Fitting a small helical binder to a DUF4442 protein

How does a binder grip a surface that is both greasy and positively charged? This site, on a DUF4442 domain-containing protein from Flavobacteriales, mixes aromatic and aliphatic side chains with lysines and arginines. A partner has to cover the hydrophobic parts without burying charges that have nothing to pair with.

The target sequence: MSNYKYRIFMLFKLPAAWLMGVKVSMINNSSCICTLKYRWINQNPFKSIFWAAQGMAAEFATGVLLMREIELSNKNISMLLVDLEGNFTKKAIGKISFKCDKGLMIKEEVSSLNSQKTKSTIWIDSIGIDETGQEVSKFKFNWSILLKK

The starting binder, a helical miniprotein of 89 residues: SVEELKEELEELVEELDDEVHEAAKAVVRKARASGGGEGFEELMREVAELAAELYRIAIKIYNTDEEDGLADVIAQLRAFIEEIRAFNQ

Computed backbone of the complex, before any changes:
């Protein structure tokens, strides 16, 4: 799926994230990078990117890898975000790249679900890096997955 | 080539995003300037027409993978971006 089609997916399925400007810049089997630019619509009062807008981009990088593995598994698995943690270490100005590189871990966890293990929760992190290569934020998302009958 | 057209489309979708976000700001500015009444109603009709166009072009972008179709979508998207720029000023 071409990266620009994820923008359209967000318009229809995640309009809040679309409005904030979340984009997928890279996705493969192991990792995903979502970007977000500072803009009036996603700012905080201090002229940097609002923490929740950062969270949307960071979360999608983890969630899209999980959605892909669920689809590839051909199992009837639901997913739900149940917890999150965030650390903010630098003002998010300009273009921020949020990377999740846990695709293998996610694949292994989805593969582990069967009739004897129908539920799992996993912490998946996403790290925001600015154009100078410095970390601006780190998020951890706790995803609950459930194998349905 | 299809690859070159897809790269061009990536850039245009980024331009579209930039202009749409500027349009959100422009809507607030224009709404304040309208003072309500007929001016505000006309602004809202214009916004609704732009939103309908966005929806239509988004469906085309999503469903188009062939070379001839990509070239056509690119042309339509360029025209739509200029329409939004005119709205933004």
């Amino acid at each position: 799926m071409s990266n620009y089609k994820y923008r359209i997916f967000m318009l229809f399925k995640l309009p809040a994230a679309w409005l904030m400007g979340v984009k997928v810049s890279m996705i493969n089997n192991s990792s995903c990078i979502c970007t977000l630019k500072y803009r009036w619509i996603n700012q905080n009062p201090f002229k940097s990117i609002f923490w929740a807008a950062q969270g949307m981009a960071a979360e999608f990088a983890t969630g899209v890898l999980l959605m892909r593995e669920i689809e590839l598994s051909n199992k009837n698995i639901s997913m739900l975000l149940v917890d999150l943690e965030g650390n903010f270490t630098k003002k998010a100005i300009g273009k921020i790249s949020f990377k999740c590189d846990k695709g293998l871990m996610i694949k292994e966890e989805v593969s582990s679900l069967n009739s004897q293990k129908t539920k799992s929760t996993i912490w998946i992190d996403s790290i925001g890096i600015d154009e100078t290569g410095q970390e601006v934020s780190k998020f951890k998302f706790n995803w609950s997955i459930l194998l349905k009958k | 080539s299809v690859e070159e057209l897809k790269e061009e489309l990536e850039e245009l979708v980024e331009e579209l995003d930039d202009e749409v976000h500027e349009a959100a700001k422009a809507v607030v500015r224009k709404a304040r300037a309208s003072g309500g009444g007929e001016g505000f109603e006309e602004l809202m009709r214009e916004v609704a027409e732009l939103a309908a166009e966005l929806y239509r072009i988004a469906i085309k972008i999503y469903n188009t993978d062939e070379e001839d179709g990509l070239a056509d979508v690119i042309a339509q998207l360029r025209a739509f971006i200029e329409e939004i720029r005119a709205f933004n000023q």

The structures and outcomes here are all model predictions, and experiments might show something different. Each trial makes its swaps in the binder and is compared with the best design so far.

Problem: Assess whether p.Ala24Gln + p.Ala51Tyr damages binding. Ala24, in the first helix, only grazes target Trp40, and Ala51, in the second, has no lasting target contact.

Solution: It doesn't; predicted binding improves, and both swaps are kept. Gln24 reaches target Ile41, while binder Val28 now meets target Trp40 and binder Tyr55 meets target Leu11. Tyr51 finds no steady partner. Glutamine's longer reach may help, but this trial cannot divide the credit.

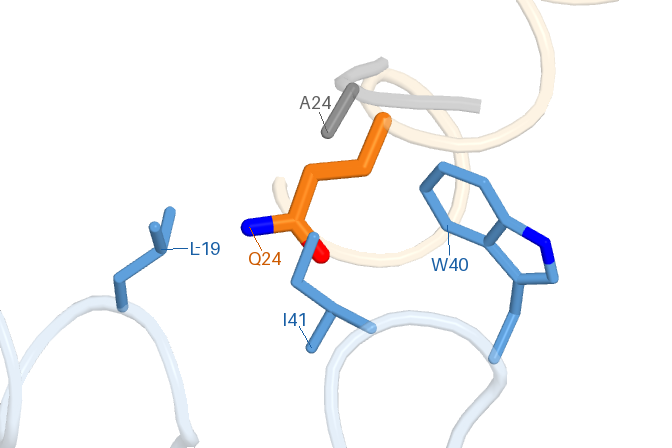
The p.Ala24Gln swap beside target Leu19, Trp40 and Ile41, with the old side chain gray, the new one orange and target residues blue. Here and below, any dashes link polar atoms that lie close in one sampled model; the description keeps to bonds found in a majority of the models.

Problem: Does p.Lys6Trp + p.Val28Trp bind more tightly than the best design so far? Lys6 brushes target Ser2 and Tyr4, and Val28 rests on target Trp40.

Solution: No; predicted binding is far weaker. No reliable binding arrangement emerges. Either bulky indole ring could be crowding its end of the interface.

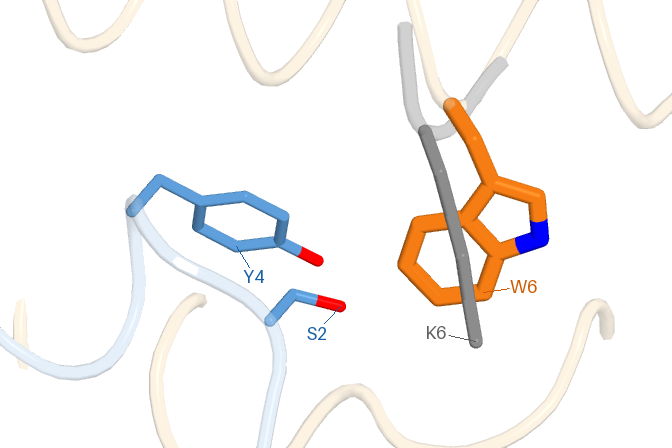
The p.Lys6Trp swap beside target Ser2 and Tyr4.

Problem: Would p.Glu14Leu + p.Asp17Ser make a stronger or weaker binder? Glu14 forms salt bridges with target Lys23 and Lys37, and Asp17 with target Arg7 and Lys23.

Solution: Much weaker, by prediction, and the complex no longer settles into a trustworthy pose. Removing both carboxylates probably leaves this basic patch short of counter-charge.

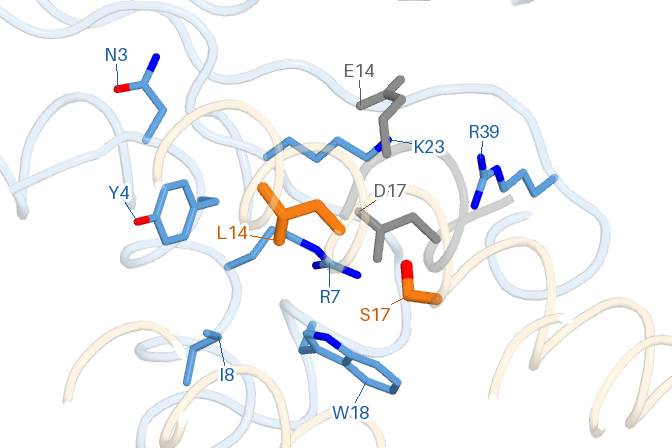
The p.Glu14Leu + p.Asp17Ser variant laid onto the earlier pose, near target Arg7, Trp18, Lys23 and Arg39.

Problem: What does p.Lys6Glu + p.Tyr62Trp do to binding? Lys6 skims target Ser2 and Tyr4. Tyr62, in the second helix, lies against target Met1, Lys5 and Ile8, its backbone hydrogen-bonded to Lys5.

Solution: Nothing notable; predicted binding holds steady, and the pair is not kept. Glu6 hydrogen-bonds to target Ser2 and Tyr4, and Trp62 extends tyrosine's contacts to target Phe9 and Phe12. More contacts need not mean a better design.

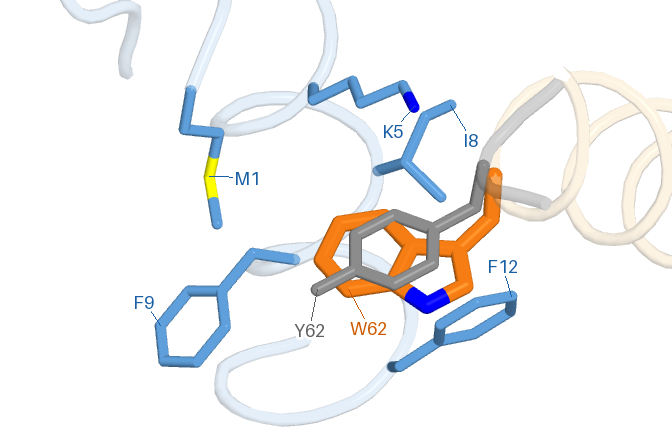
The p.Tyr62Trp swap among target Met1, Lys5, Ile8, Phe9 and Phe12.

Problem: Consider p.Glu10Asp + p.Val13Phe. Glu10 lies against target Asn3 and Tyr4 and hydrogen-bonds to their backbone, while Val13 touches target Tyr4 and Arg7. Does the pair raise, lower or preserve binding?

Solution: It raises predicted binding by a wide margin, and both swaps carry forward. The shorter Asp10 retains only the bond to the backbone of target Tyr4. Phe13 keeps valine's partners and adds target Ile8, and binder Gln24 now leans on target Trp40. The ring plausibly fills hydrophobic space beyond valine's reach, though neither swap is tested alone.

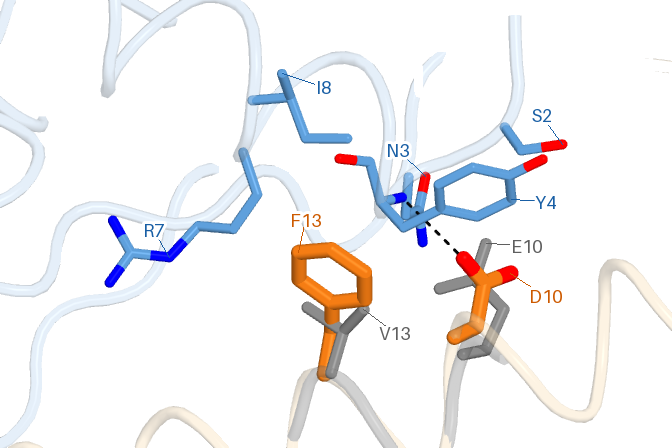
The p.Glu10Asp + p.Val13Phe swaps beside target Asn3, Tyr4, Arg7 and Ile8.

Problem: What's the verdict on p.Tyr55Lys? Tyr55, in the second helix, sits against target Leu11 and Phe12.

Solution: Favourable: predicted binding improves, and Lys55 stays. It touches the same residues, and binder Gln24 gains a hydrogen bond to the backbone of target Leu19. Lysine's flexible hydrocarbon stem may cover this patch while its charged tip stays in water, letting the binder settle a little differently.

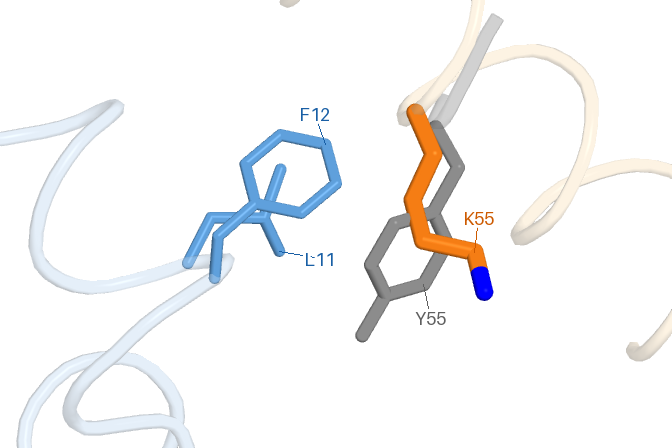
The p.Tyr55Lys swap beside target Leu11 and Phe12.

Problem: Assess whether p.Lys6Asp + p.Gln76Asp damages binding. Lys6 now rests on target Tyr4, while Gln76, in the third helix, has no steady target partner.

Solution: It does; predicted binding suffers, and the pair is dropped. Asp6 hydrogen-bonds to target Ser2 and Tyr4, but binder Asp17 stops packing against target Lys23, and binder Tyr62 loses its backbone bond to target Lys5. Aspartate is a poor helix former, so either swap might unsettle the scaffold.

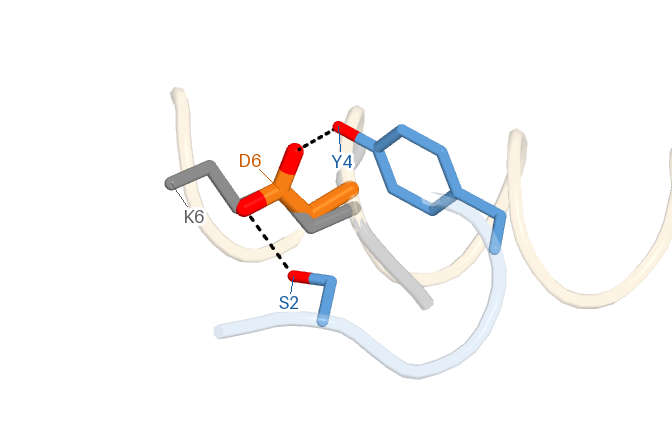
The p.Lys6Asp swap beside target Ser2 and Tyr4.

Problem: Does p.Glu82Ala bind more tightly than the best design so far? Glu82 lies in the third helix, out of regular contact with the target.

Solution: No, predicted binding is essentially unchanged, so Glu82 remains. Alanine makes no target contact either, suggesting that this charge matters little to the interface.

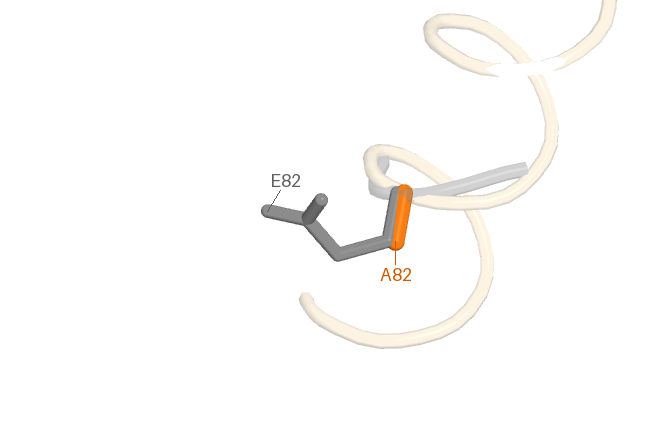
The p.Glu82Ala swap, with no target residue close enough to draw.

Problem: Would p.Ile81Leu make a stronger or weaker binder? Ile81 is another third-helix residue without a target partner.

Solution: Neither; the prediction is comparable to before, and Ile81 stays. Leucine is also clear of the target, and its similar size and greasiness probably leave the fold undisturbed.

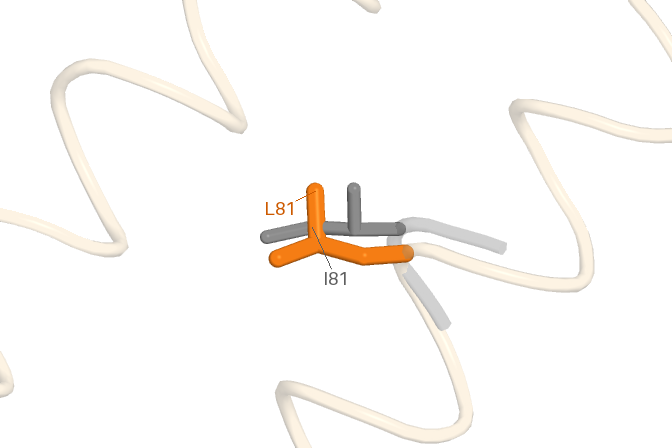
The p.Ile81Leu swap, with no target residue within drawing range.

Problem: What does p.Glu7Ala do to binding? Glu7 is in the first helix but has no persistent target contact.

Solution: Very little; computed binding holds, and the swap is not adopted. Ala7 stays off the target, and an added salt bridge from binder Glu14 to target Lys37 brings no evident benefit.

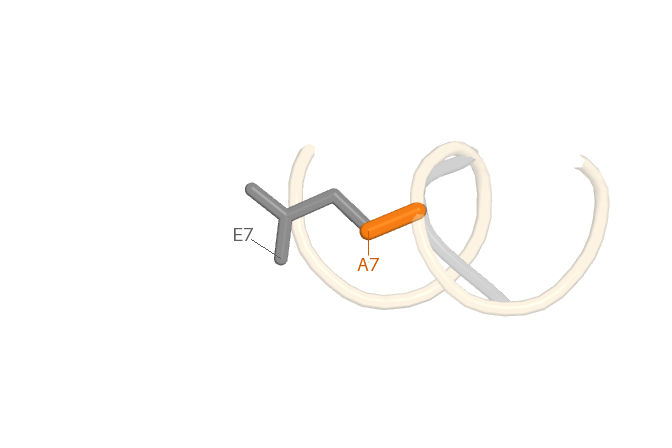
The p.Glu7Ala swap, with no target residue near enough to show.

Problem: Consider p.Val28Ala + p.Ala86Arg. Val28 leans on target Trp40, and Ala86, in the third helix, has no target partner. Is binding raised, lowered or preserved?

Solution: Predicted binding is sharply lowered, with no dependable pose. Alanine may be too short to cover target Trp40, but an effect of Arg86 cannot be excluded.

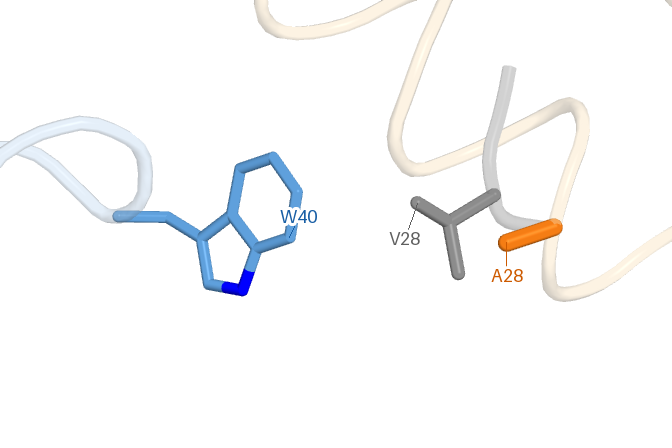
The p.Val28Ala swap beside target Trp40, with the variant laid onto the earlier pose.

Problem: What's the verdict on p.Glu14Met + p.Val20Ile? Glu14 pairs with target Lys23, and Val20 touches target Trp18.

Solution: Neutral. Predicted binding is about the same, and neither swap is kept. Met14 only grazes target Lys23, while Ile20 maintains the contact with target Trp18. Unless isoleucine masks a loss, the Glu14 salt bridge looks dispensable, which points to Asp17 as the likelier source of trouble when both acids are removed.

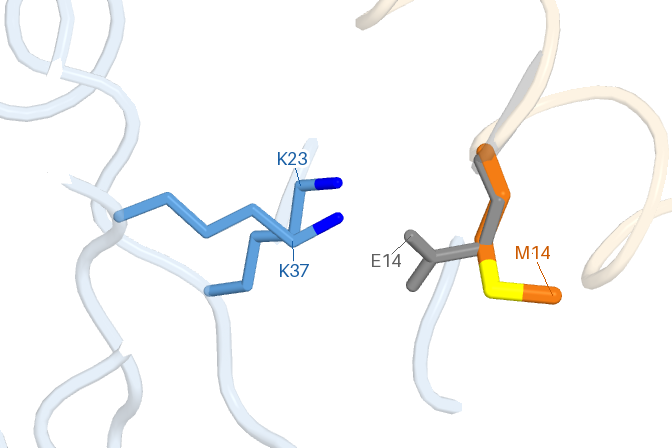
The p.Glu14Met swap beside target Lys23 and Lys37.

Problem: Assess whether p.Val28Ala + p.Tyr51Phe damages binding. Val28 contacts target Trp40, and Tyr51 just brushes target Leu11.

Solution: It does; predicted binding suffers badly. Neither new residue holds a target contact, and binder Val20 comes away from target Trp18. The hold on the target's tryptophans seems to loosen, though either swap could be responsible.

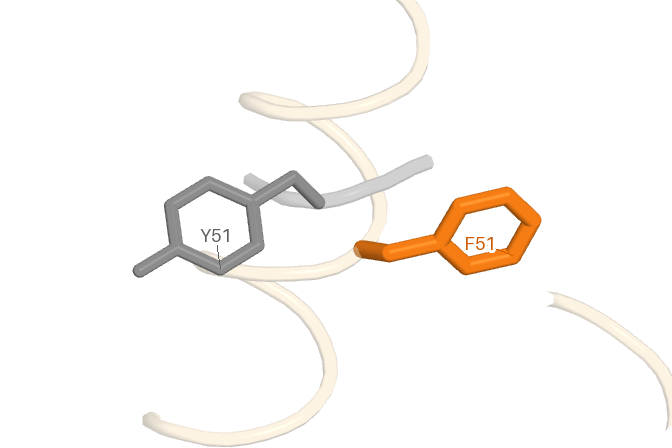
The p.Tyr51Phe swap, with the old binder laid onto the new pose and no target residue close enough to draw.

Problem: Does p.Tyr51Phe alone bind more tightly than the best design so far? It removes only the hydroxyl from a ring that skims target Leu11.

Solution: No; predicted binding is far weaker, and no convincing pose is found. So faint a contact does not explain the loss, though the hydroxyl might support the binder's own structure. This swap could account for the previous result without any harm from Ala28.

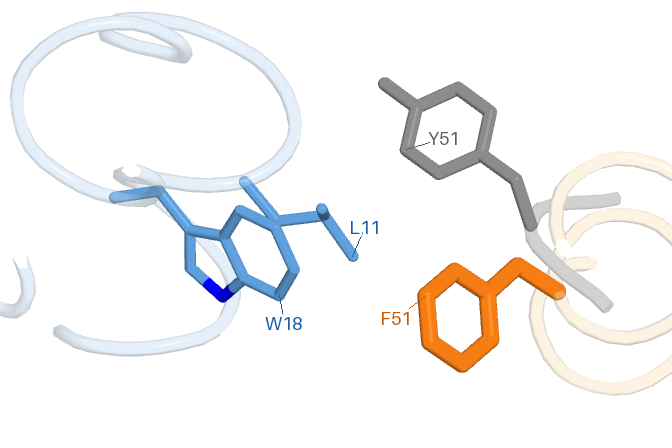
The p.Tyr51Phe variant laid onto the earlier pose, near target Leu11 and Trp18.

Problem: Would p.His21Ala make a stronger or weaker binder? His21, in the first helix, lies against target Arg39.

Solution: Neither; computed binding is much as before, and His21 is retained. Ala21 still touches target Arg39, and binder Asp17 gains a backbone hydrogen bond to that arginine. The imidazole ring appears unnecessary.

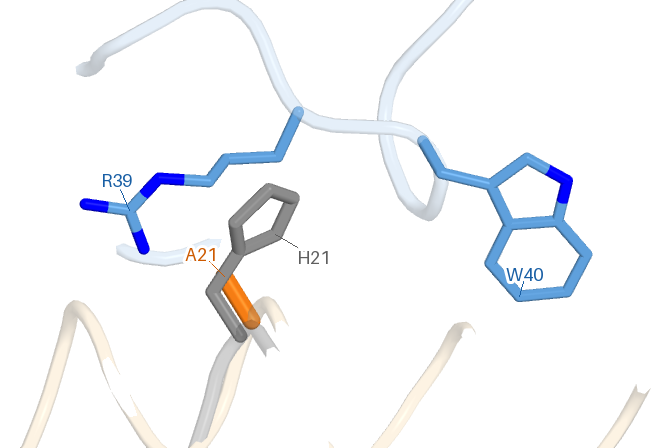
The p.His21Ala swap beside target Arg39 and Trp40.

Problem: What does p.Asp17Trp + p.Thr64Tyr do to binding? Asp17 forms salt bridges with target Arg7 and Lys23, and Thr64, in a loop, grazes target Lys5.

Solution: It greatly weakens predicted binding. Trp17 spreads over target Arg7, Trp18, Gly21 and Arg39 and hydrogen-bonds to the backbone of Trp18, while Tyr64 merely brushes target Tyr4 and Lys5. Binder Glu14 picks up a salt bridge to target Arg7. These gains apparently cannot replace a well-placed carboxylate, although Tyr64 may share the blame.

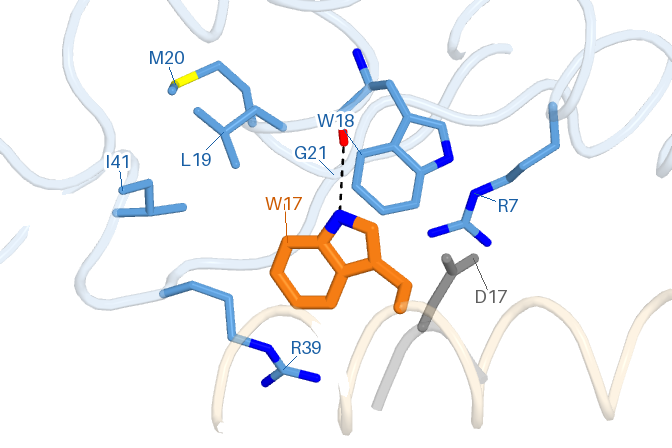
The p.Asp17Trp swap among target Arg7, Trp18, Gly21 and Arg39.

Problem: Consider p.Leu9Ser + p.Gln24Ile. Leu9 rests on target Tyr4. Gln24 lies against target Trp40 and Ile41 and hydrogen-bonds to the backbone of target Leu19. Is binding raised, lowered or preserved?

Solution: It falls steeply in the prediction, leaving no credible pose. Serine offers little hydrophobic cover, and isoleucine's side chain cannot hydrogen-bond, so either loss could be the cause.

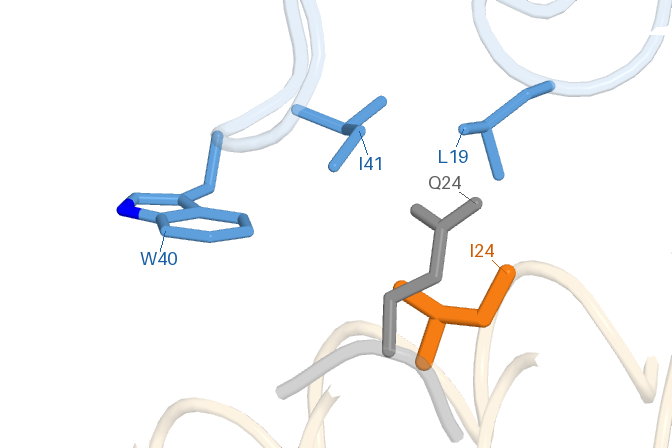
The p.Gln24Ile swap beside target Leu19, Trp40 and Ile41.

The best design overall carries p.Glu10Asp + p.Val13Phe + p.Ala24Gln + p.Ala51Tyr + p.Tyr55Lys. It is predicted to bind far better than the starting design, with a confidently modelled interface.

Its sequence: SVEELKEELDELFEELDDEVHEAQKAVVRKARASGGGEGFEELMREVAELYAELKRIAIKIYNTDEEDGLADVIAQLRAFIEEIRAFNQ

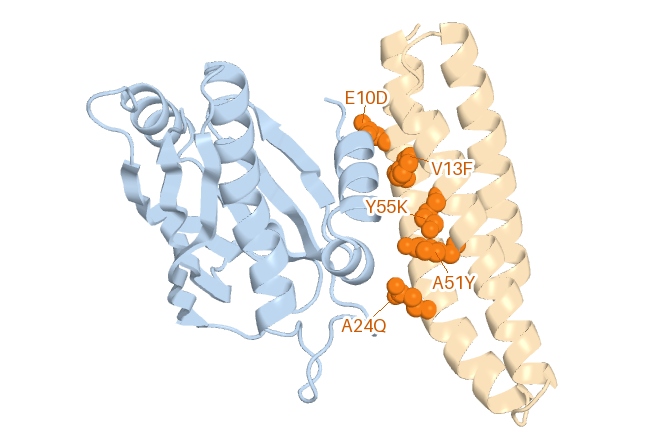
The final complex, with the target pale blue, the binder pale orange and side chains that differ from the start as orange spheres.

What does this target want? The predictions favor hydrophobic cover for its first helix: binder Leu9, Phe13 and Ile61 around target Tyr4, Phe13 and Tyr62 against target Ile8, and the flexible Lys55 across target Leu11 and Phe12. The short acid Asp10 holds the backbone of target Tyr4. They also favor a carboxylate at binder position 17, between target Arg7 and Lys23. Further along, medium aliphatic residues at binder positions 20 and 28 meet target Trp18 and Trp40, and the polar Gln24 bonds to the backbone of target Leu19. Most of these preferences rest on paired swaps or modelled contacts, whereas Lys55 and Tyr51 are each supported by a single swap.

Binder positions 7, 14, 21, 81 and 82 tolerate the conservative or neutralizing changes that leave the rest of the interface in place. The predictions argue against removing the hydroxyl of Tyr51 and, less directly, against losing the charge of Asp17, placing tryptophan at both 6 and 28, or giving up Leu9 and Gln24 together.